Client: Which surface of the DUF177 domain-containing protein from Helicobacter does this 63-residue minibinder cover? These are the two chains I have.
Target sequence: MQLAFQKVFQACKNGEKIPFFVESDDRKAQLEGILSYDNSHFNLLKLNGILKGSITLICDISGEEYEKTLNEPLEFYLSDGFVNLDNEHFEDVVECENSSINFKEILHGELEMIRCDYHTKDD
Starting binder: SEEEEEAIIEKYVSLLRAAENLDELYDVMDEFNEWIDENLSVRVAVAVQEEAFSVLRALEAQQ

Backbone model:
Amino acid sequence: MQLAFQKVFQACKNGEKIPFFVESDDRKAQLEGILSYDNSHFNLLKLNGILKGSITLICDISGEEYEKTLNEPLEFYLSDGFVNLDNEHFEDVVECENSSINFKEILHGELEMIRCDYHTKDD
Amino acid sequence: SEEEEEAIIEKYVSLLRAAENLDELYDVMDEFNEWIDENLSVRVAVAVQEEAFSVLRALEAQQ
């Protein structure tokens, strides 16, 4: 699912909250939540969501595949393209390409971040 | 147009309400996502997503 960033941004500036959910390609995980506007972060959309379901991981010790249950609250911001802001204030910003919010790419990015961490079966 | 938007909302809300499991819900949303990617209507997206959340919660409660 993709939405035009500026259309969503104008709706949220007018006080709307945009619900969304998206599922992973294997349908094992989903991201659900809302988009809103936060007056303290000019020109950004706020994403509040929950990453739910499961992910297949590889134990870094044994090399065995295992399933990890996901129930992770997420909070970060979306920008319309590149943003060159002071990192002390905007470290959790995802830059949207083509003036479009691509929810499946956002979910994929979060899952890849988890996969790239160090994992053991007993975590 | 507003009338075309209402017709699309009615279509996908009806399909969502007919879903009996998560796979059927996701199949409806895959079709809707293709439509919304070409049309970019925030009004339609909000209405369909709200119904999709309601159906998702109902199906999760059955498990």

Consultant: Mostly a nonpolar one, with charges around it. The target's Leu3, Ala4, Ile18, Pro19, Phe20 and Phe21 lie on strands, with Met1 in a loop and Lys7 and Val8 on a helix beside them. Glu23, Arg27, Glu32 and Lys52 supply the charges. The binder lays two helices here. On helix 2, Asp23, Asp27 and Asp30 form salt bridges with the target's Arg27, while Tyr26 and Met29 meet its Phe21. On helix 3, Val42, Val46, Gln49 and Phe53 cover nonpolar residues, and Arg57 pairs with the target's Glu32. The structures and the binding outcomes are all computed, not measured, so a real experiment could disagree with them.

Client: Start with helix 2, then. Is the p.Tyr26Ala variant better than, worse than, or the same as the incumbent for binding the target?

Consultant: Worse, by prediction, so the starting design remains the incumbent. Tyr26 lies against the target's Phe21, Glu23 and Arg27. The variant's modelled pose is too uncertain to say what Ala26 touches. A likely reason for the drop is size: alanine has no ring to cover that surface.

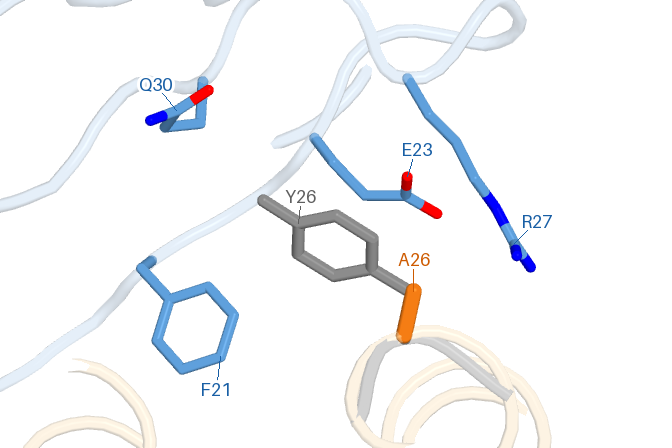
Close-up of p.Tyr26Ala laid onto the earlier design's pose, with the old side chain in gray, the new one in orange and the target's Phe21, Glu23, Arg27 and Gln30 in blue. Here and below, any dashes link polar atoms that lie close in one sampled model; the text goes by what most predictions agree on, which may be fewer bonds.

Client: The next round pairs p.Glu38Asp, in the loop between the helices, with p.Ala45Val on helix 3. Is that variant worth pursuing for binding?

Consultant: Yes, it is predicted to bind better, and it becomes the incumbent. Residue 38 has no steady contact with the target before or after. Residue 45 rests on the target's Leu3 both times, and the bulkier valine may fill more space there. Elsewhere, the binder's Tyr26 gains a hydrogen bond to the target's Gln30, Val42 reaches Ile18, and Glu60 forms a salt bridge with Lys52. Asp37 gives up its contacts with Gln2. The two mutations arrive together, so neither can claim the gain.

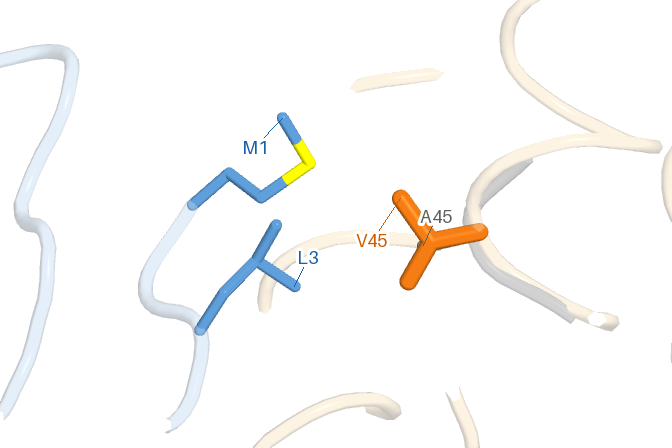
Close-up of p.Ala45Val beside the target's Met1 and Leu3.

Client: Could p.Val42Pro, at the start of helix 3, give the binder a tighter hold on the target?

Consultant: No, a much looser hold is predicted, and the incumbent stays. Val42 sits against the target's Lys7, Ala11 and Ile18. With proline the predicted pose can't be trusted, so no replacement contacts can be named. Proline's rigid ring may disturb the backbone here as well as removing valine's side chain.

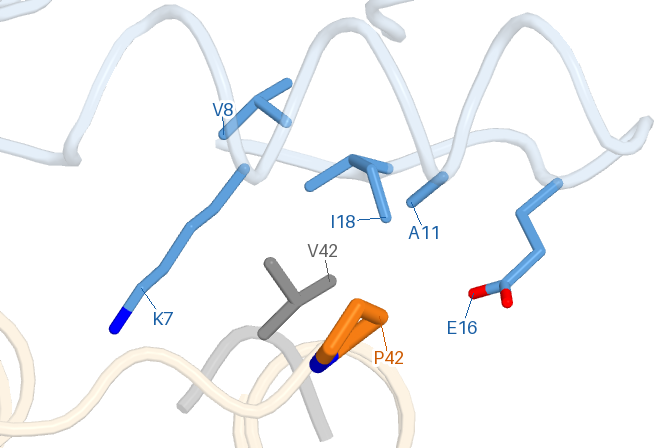
Close-up of p.Val42Pro near the target's Lys7, Val8, Ala11, Glu16 and Ile18.

Client: Further along helix 3, take p.Gln49Tyr and p.Phe53Trp together. Is this double variant better, worse, or the same as the incumbent?

Consultant: Worse, according to the model, so nothing is carried forward. Gln49 covers the target's Met1, Pro19 and Phe20, and Phe53 covers Pro19, Phe20, Phe21 and Glu32. Neither new side chain is placed reliably. Both are larger than the ones they replace, so crowding is a plausible cause, but the pair doesn't show which mutation does the harm.

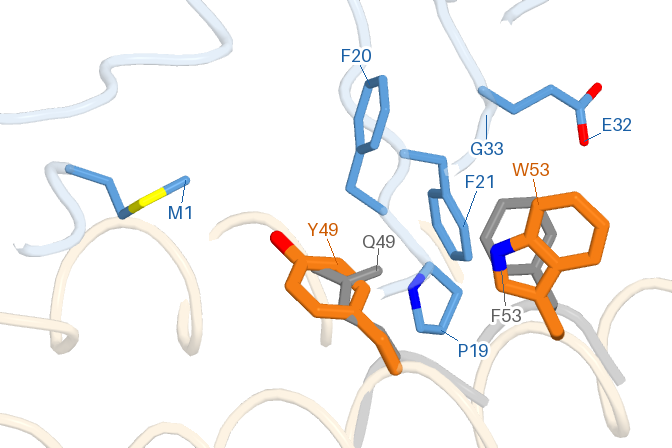
Close-up of p.Gln49Tyr and p.Phe53Trp with the target's Met1, Pro19, Phe20, Phe21, Glu32 and Gly33.

Client: Position 49 comes up again, alone this time. Is p.Gln49Ile worth pursuing for binding?

Consultant: Yes, better binding is predicted, and this variant is the new incumbent. Ile49 keeps the same three neighbours on the target: Met1, Pro19 and Phe20. What changes is polarity, and a nonpolar side chain probably suits that nonpolar patch better than glutamine's amide. The improvement comes despite some contacts lost elsewhere: the binder's Leu25 with Phe21, Ile36 with Met1, and Val46 with Ile18.

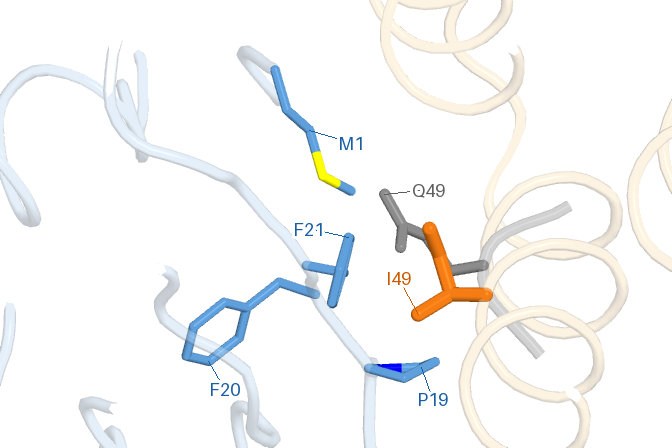
Close-up of p.Gln49Ile against the target's Met1, Pro19, Phe20 and Phe21.

Client: Could p.Tyr26Phe on helix 2, combined with p.Leu40Arg in the loop, give a tighter hold?

Consultant: No, the expected hold is looser, and the incumbent stands. Phe26 still covers the target's Phe21, Glu23 and Arg27, and it touches Gln30, but without a hydroxyl it can't keep tyrosine's hydrogen bond to Gln30. Leu40 packs against the target's Leu3 and Lys7, and its backbone hydrogen-bonds to Lys7. Arg40 keeps none of that and touches only Ala4. Its positive charge is probably a poor match near Lys7, though the round can't divide the loss between the two mutations.

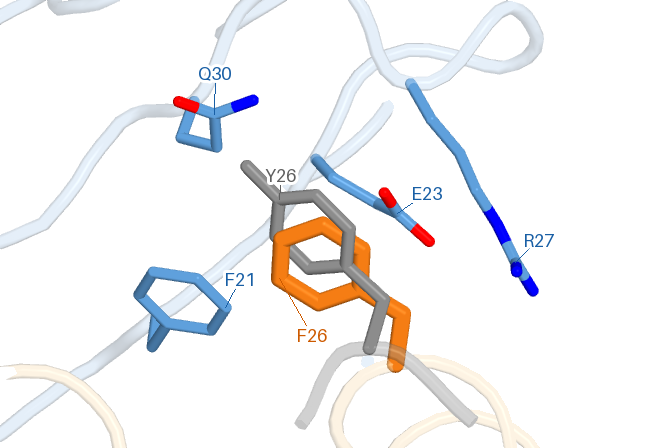
Close-up of p.Tyr26Phe with the target's Phe21, Glu23, Arg27 and Gln30.

Client: Another pair: p.Tyr26Pro on helix 2 and p.Glu60Asp near the end of helix 3. Better, worse, or the same as the incumbent?

Consultant: Much worse, in the predictions, so the incumbent is unchanged. Tyr26 holds its place on Phe21, Glu23 and Arg27 and its hydrogen bond to Gln30. Glu60 makes a salt bridge with the target's Lys52 while lying close to the like-charged Glu32. The model gives no dependable position for either replacement. Proline fits badly inside a helix, which may account for much of the damage, but the contribution of Asp60 is unknown.

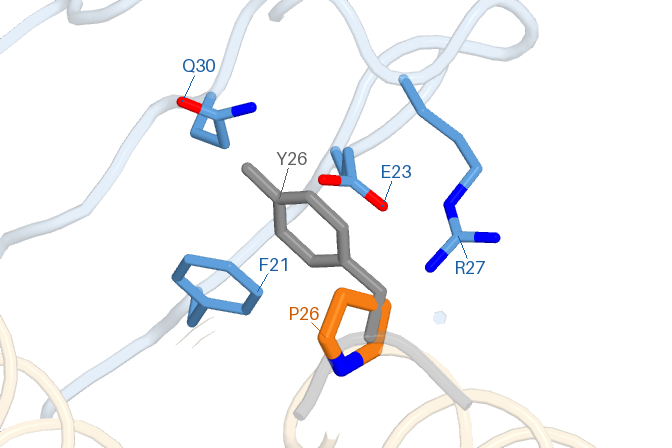
Close-up of p.Tyr26Pro near the target's Phe21, Glu23, Arg27 and Gln30.

Client: Now p.Leu56Lys, on helix 3. Is it worth pursuing for binding?

Consultant: No, it is predicted to bind far worse, and it is not kept. Leu56 packs on the target's Phe21 and Gln30. Lys56 instead forms a salt bridge with Glu32, close to the like-charged Lys52. Meanwhile the binder's Arg57 loses its own salt bridge with Glu32, Asp23 loses one with Arg27, and Tyr26 trades its hydrogen bond to Gln30 for simple packing. The new salt bridge apparently doesn't repay the loss of a nonpolar side chain against Phe21.

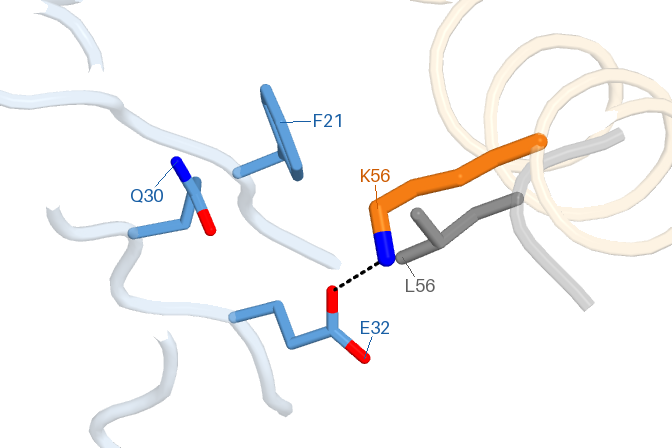
Close-up of p.Leu56Lys near the target's Phe21, Gln30 and Glu32.

Client: Could p.Ser41Asp, in the loop just before helix 3, tighten the binder's hold on the target?

Consultant: Yes, a tighter hold is predicted, and Asp41 joins the incumbent. The contacts don't explain it: Ser41 only grazes the target's Lys7, and Asp41 has no lasting contact at all. One possibility is a mild attraction at a distance between aspartate's negative charge and the positive Lys7.

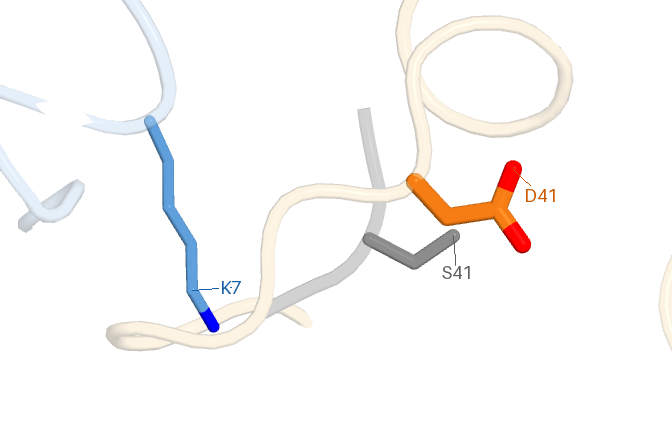
Close-up of p.Ser41Asp and the target's Lys7.

Client: Back on helix 3, is the p.Phe53Leu variant better, worse, or the same as the incumbent?

Consultant: Far worse, by prediction, and the incumbent stays. Phe53 packs on the target's Pro19, Phe21 and Glu32, whereas Leu53 keeps Phe21 and Glu32 but loses Pro19. The binder's Val42 also drops its contacts with Glu16 and Ile18. Leu40 gains Ala4 and Val45 gains Leu3, which evidently isn't enough. Leucine is smaller and has no aromatic ring, so it probably covers this patch less fully.

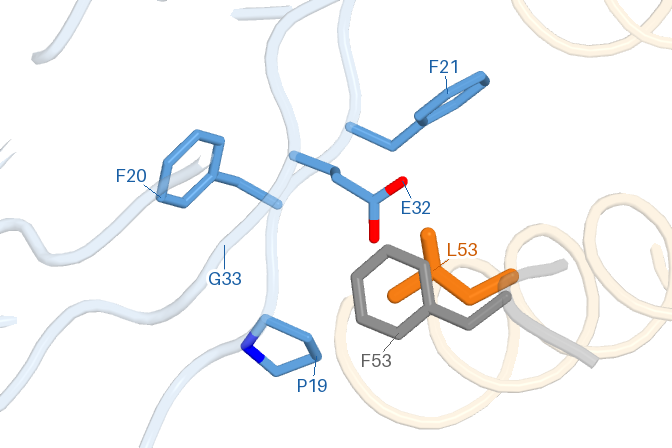
Close-up of p.Phe53Leu with the target's Pro19, Phe20, Phe21, Glu32 and Gly33.

Client: Asp30 on helix 2 is one of the acids facing the target's Arg27. Is p.Asp30Asn worth pursuing for binding?

Consultant: Not for binding; it is predicted to be about the same, and the incumbent is kept. Asp30 has a salt bridge with Arg27 but also sits near Glu23, which carries the same negative charge. Neutral Asn30 gives up the salt bridge and hydrogen-bonds to Glu23. Losing an attraction and easing a repulsion may roughly cancel.

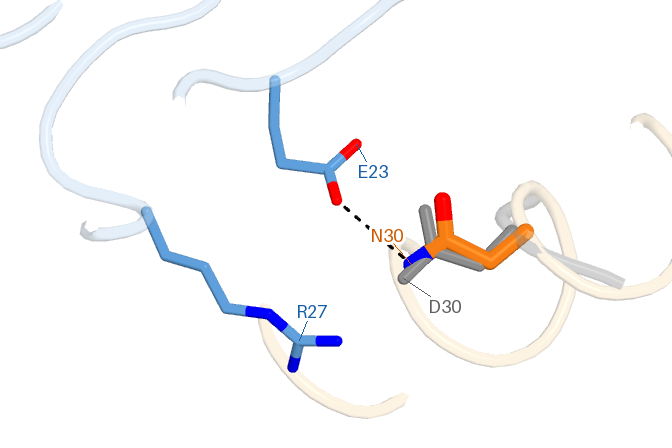
Close-up of p.Asp30Asn between the target's Glu23 and Arg27.

Client: p.Leu56Lys returns, now on an incumbent that carries Asp41. Could it give a tighter hold in this setting?

Consultant: No, the predicted hold is again much looser, and the incumbent remains. Leu56 leaves the target's Phe21 and Gln30, and Lys56 takes up the salt bridge with Glu32 near Lys52. Arg57 loses its salt bridge with Glu32 once more, and Tyr26 its hydrogen bond to Gln30. Ile36 does gain Met1, and Glu60 no longer crowds Glu32. The same explanation seems to hold: a charged side chain is a poor substitute for leucine beside Phe21.

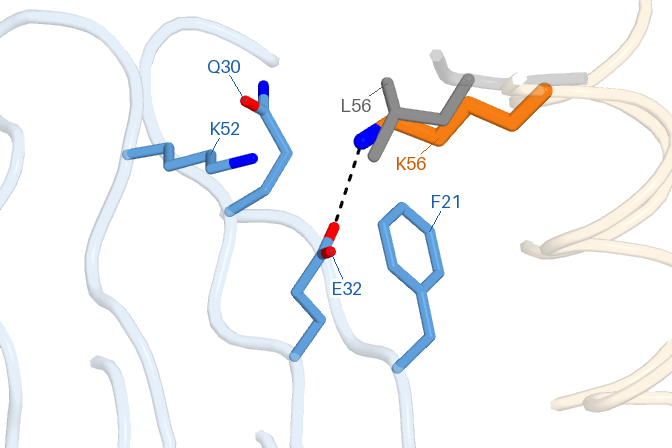
Close-up of p.Leu56Lys in the later background, with the target's Phe21, Gln30, Glu32 and Lys52.

Client: What about a nonpolar replacement for the tyrosine on helix 2? Is p.Tyr26Leu better, worse, or the same as the incumbent?

Consultant: Worse, the predictions say, so Tyr26 stays. Leu26 still packs on the target's Phe21, Glu23 and Arg27, but the hydrogen bond to Gln30 is gone. Nearby, Asp23 loses a backbone hydrogen bond to Arg27, and Leu56 loses its contacts with Phe21 and Gln30. Leucine has neither the ring nor the hydroxyl of tyrosine, and either lack could contribute.

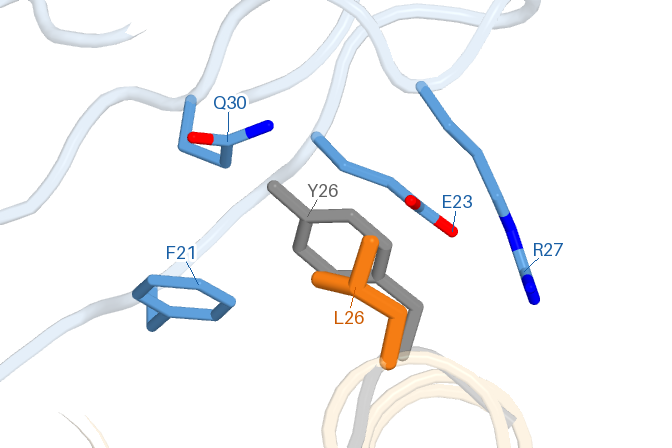
Close-up of p.Tyr26Leu beside the target's Phe21, Glu23, Arg27 and Gln30.

Client: Now p.Asp30Asn with p.Asn39Asp, the second one in the loop. Is the pair worth pursuing for binding?

Consultant: Not for binding; the pair is predicted to be about level with the incumbent, which is retained. Asn30 again exchanges the salt bridge with Arg27 for a hydrogen bond to Glu23. Asn39 merely brushes the target's Lys7, while Asp39 makes a hydrogen bond to it through its backbone. Tyr26 gains packing on Gln30 but loses its hydrogen bond there and its contact with Arg27. Ile36 gains Met1, and Asp23 loses its salt bridge with Arg27. These gains and losses may simply offset each other.

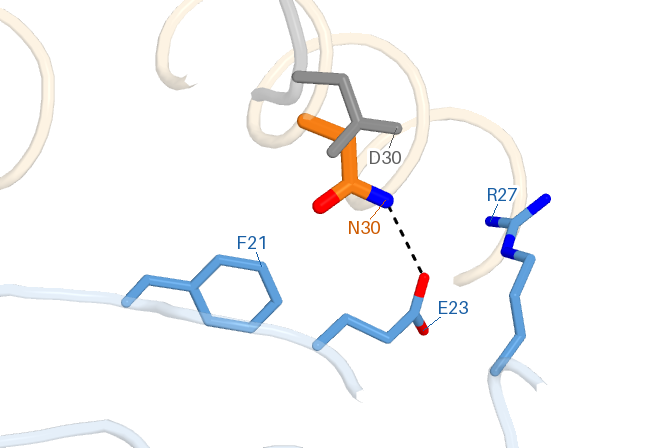
Close-up of p.Asp30Asn from the double variant, with the target's Phe21, Glu23 and Arg27.

Client: Could p.Tyr26Ser and p.Met29Phe, both on helix 2, tighten the hold?

Consultant: No, a far looser hold is predicted, and the incumbent stands. Tyr26 contributes its packing and the hydrogen bond to Gln30, and Met29 packs on the target's Phe21. The pose of the double variant is unreliable, so its contacts can't be read. Serine is too small to replace tyrosine's aromatic surface, which is a probable part of the loss; the effect of Phe29 can't be separated from it.

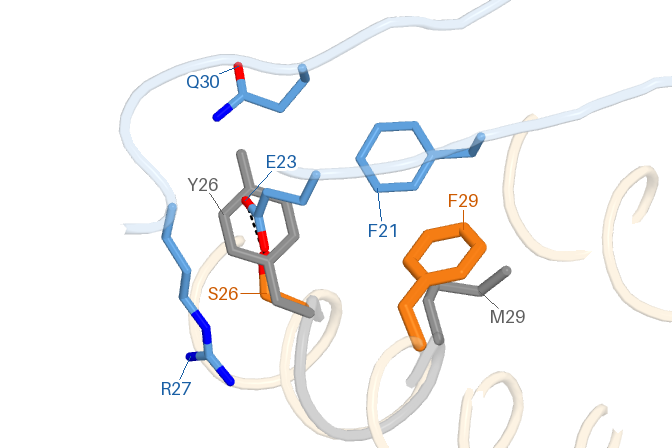
Close-up of p.Tyr26Ser and p.Met29Phe near the target's Phe21, Glu23, Arg27 and Gln30.

Client: Then Met29 by itself: is p.Met29Ile better, worse, or the same as the incumbent?

Consultant: Worse, as modelled, so Met29 is kept. Both side chains pack on the target's Phe21, so that contact alone doesn't explain the result. Around it, Ile49 loses Met1, Phe53 loses Pro19 and Leu56 loses Gln30, while Tyr26 gains packing on Gln30 and Ile36 gains Met1. Isoleucine is branched and shorter than methionine, so it may fill the space less well.

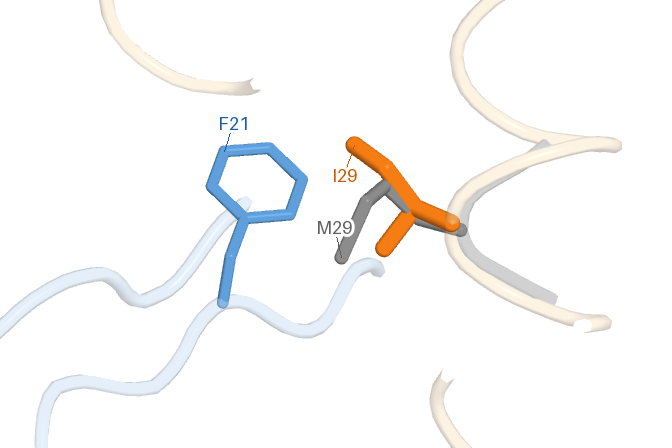
Close-up of p.Met29Ile against the target's Phe21.

Client: Is p.Asp41Ala, in the loop before helix 3, worth pursuing for binding?

Consultant: No, weaker binding is predicted, and Asp41 remains in the incumbent. Neither side chain has a steady contact with the target. The changes appear elsewhere: Val42 loses Glu16 and Ile18, and Leu56 loses Gln30. Removing a negative charge from the neighbourhood of the target's Lys7 may matter, but that is only a tentative reading.

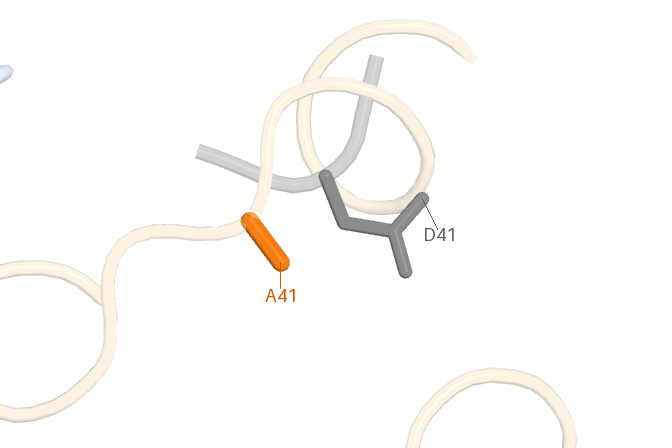
Close-up of p.Asp41Ala, where no target residue is close enough to be drawn.

Client: Trp35, on helix 2, doesn't touch the target either. Could p.Trp35Phe give a tighter hold?

Consultant: No, the hold is predicted to be much looser, and the incumbent keeps Trp35. Phe35 makes no target contact, but other residues shift: Leu40 loses Leu3 and Lys7, and Val42 loses Glu16, while Val45 gains Leu3. Tryptophan is the larger side chain, so it may help support the binder's own shape.

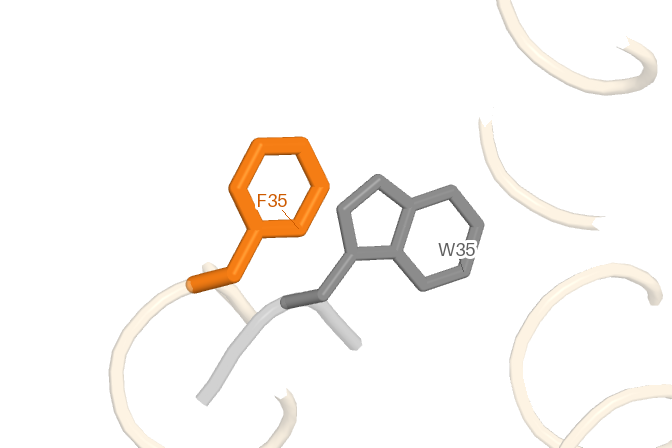
Close-up of p.Trp35Phe, where no target residue is close enough to be drawn.

Client: And p.Val45Thr on helix 3: better, worse, or the same as the incumbent?

Consultant: About the same, by prediction, so the incumbent is unchanged. Val45 lightly touches the target's Met1, Ile18 and Pro19, and Thr45 lightly touches the last two. Ile36 gains Met1 as Ile49 loses it. Valine and threonine are similar in size, which may be why so little changes.

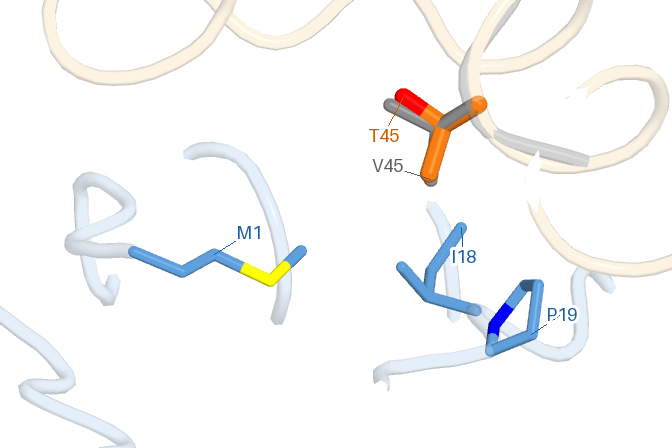
Close-up of p.Val45Thr near the target's Met1, Ile18 and Pro19.

Client: Which design comes out best overall?

Consultant: The one carrying p.Glu38Asp, p.Ser41Asp, p.Ala45Val and p.Gln49Ile. It is predicted to bind far better than the starting design, with a confidently modelled interface.
Best design: SEEEEEAIIEKYVSLLRAAENLDELYDVMDEFNEWIDDNLDVRVVVAVIEEAFSVLRALEAQQ

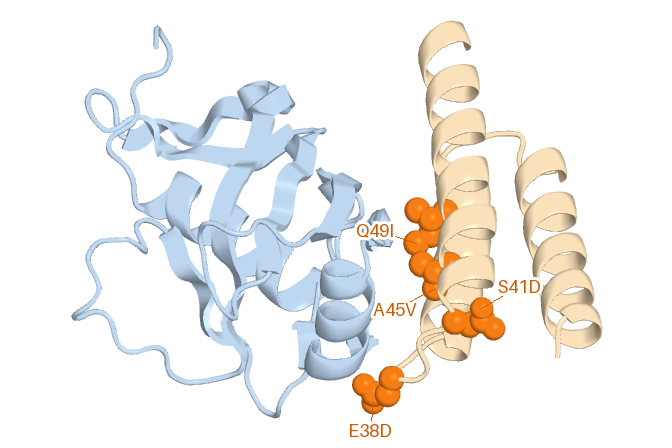
The whole final complex, with the target in pale blue, the binder in pale orange and the side chains that differ from the start as orange spheres.

Client: So what does this target want from a binder?

Consultant: The predictions favor a nonpolar centre with well-chosen polar contacts around it. Position 26 wants tyrosine, which both packs and hydrogen-bonds. Alanine and leucine each do worse alone, and phenylalanine, proline and serine do worse in pairs. Position 56 wants leucine against the target's Phe21, and lysine fails there twice. Position 53 wants phenylalanine: leucine is much worse, while tryptophan is tested only alongside Tyr49. Position 49 favors isoleucine over glutamine on the patch of Met1, Pro19 and Phe20.

Methionine is preferred to isoleucine at 29, and valine to proline at 42. Leucine looks suitable at 40, but arginine there is tried only with another mutation. Position 45 accepts valine or threonine, and the gain from alanine to valine comes with Asp38, so its source stays open.

Among the charges, aspartate at 41 is favored over serine and alanine even without a steady contact. Position 30 tolerates aspartate or asparagine, so its salt bridge with Arg27 seems dispensable. Asp27 and Arg57 also form salt bridges, with Arg27 and Glu32, but neither is mutated here, so their worth is untested. Avoid putting a charge against Phe21, proline in these helices, or a smaller side chain at 26 or 53. Keep Trp35 too: a residue can matter without touching the target.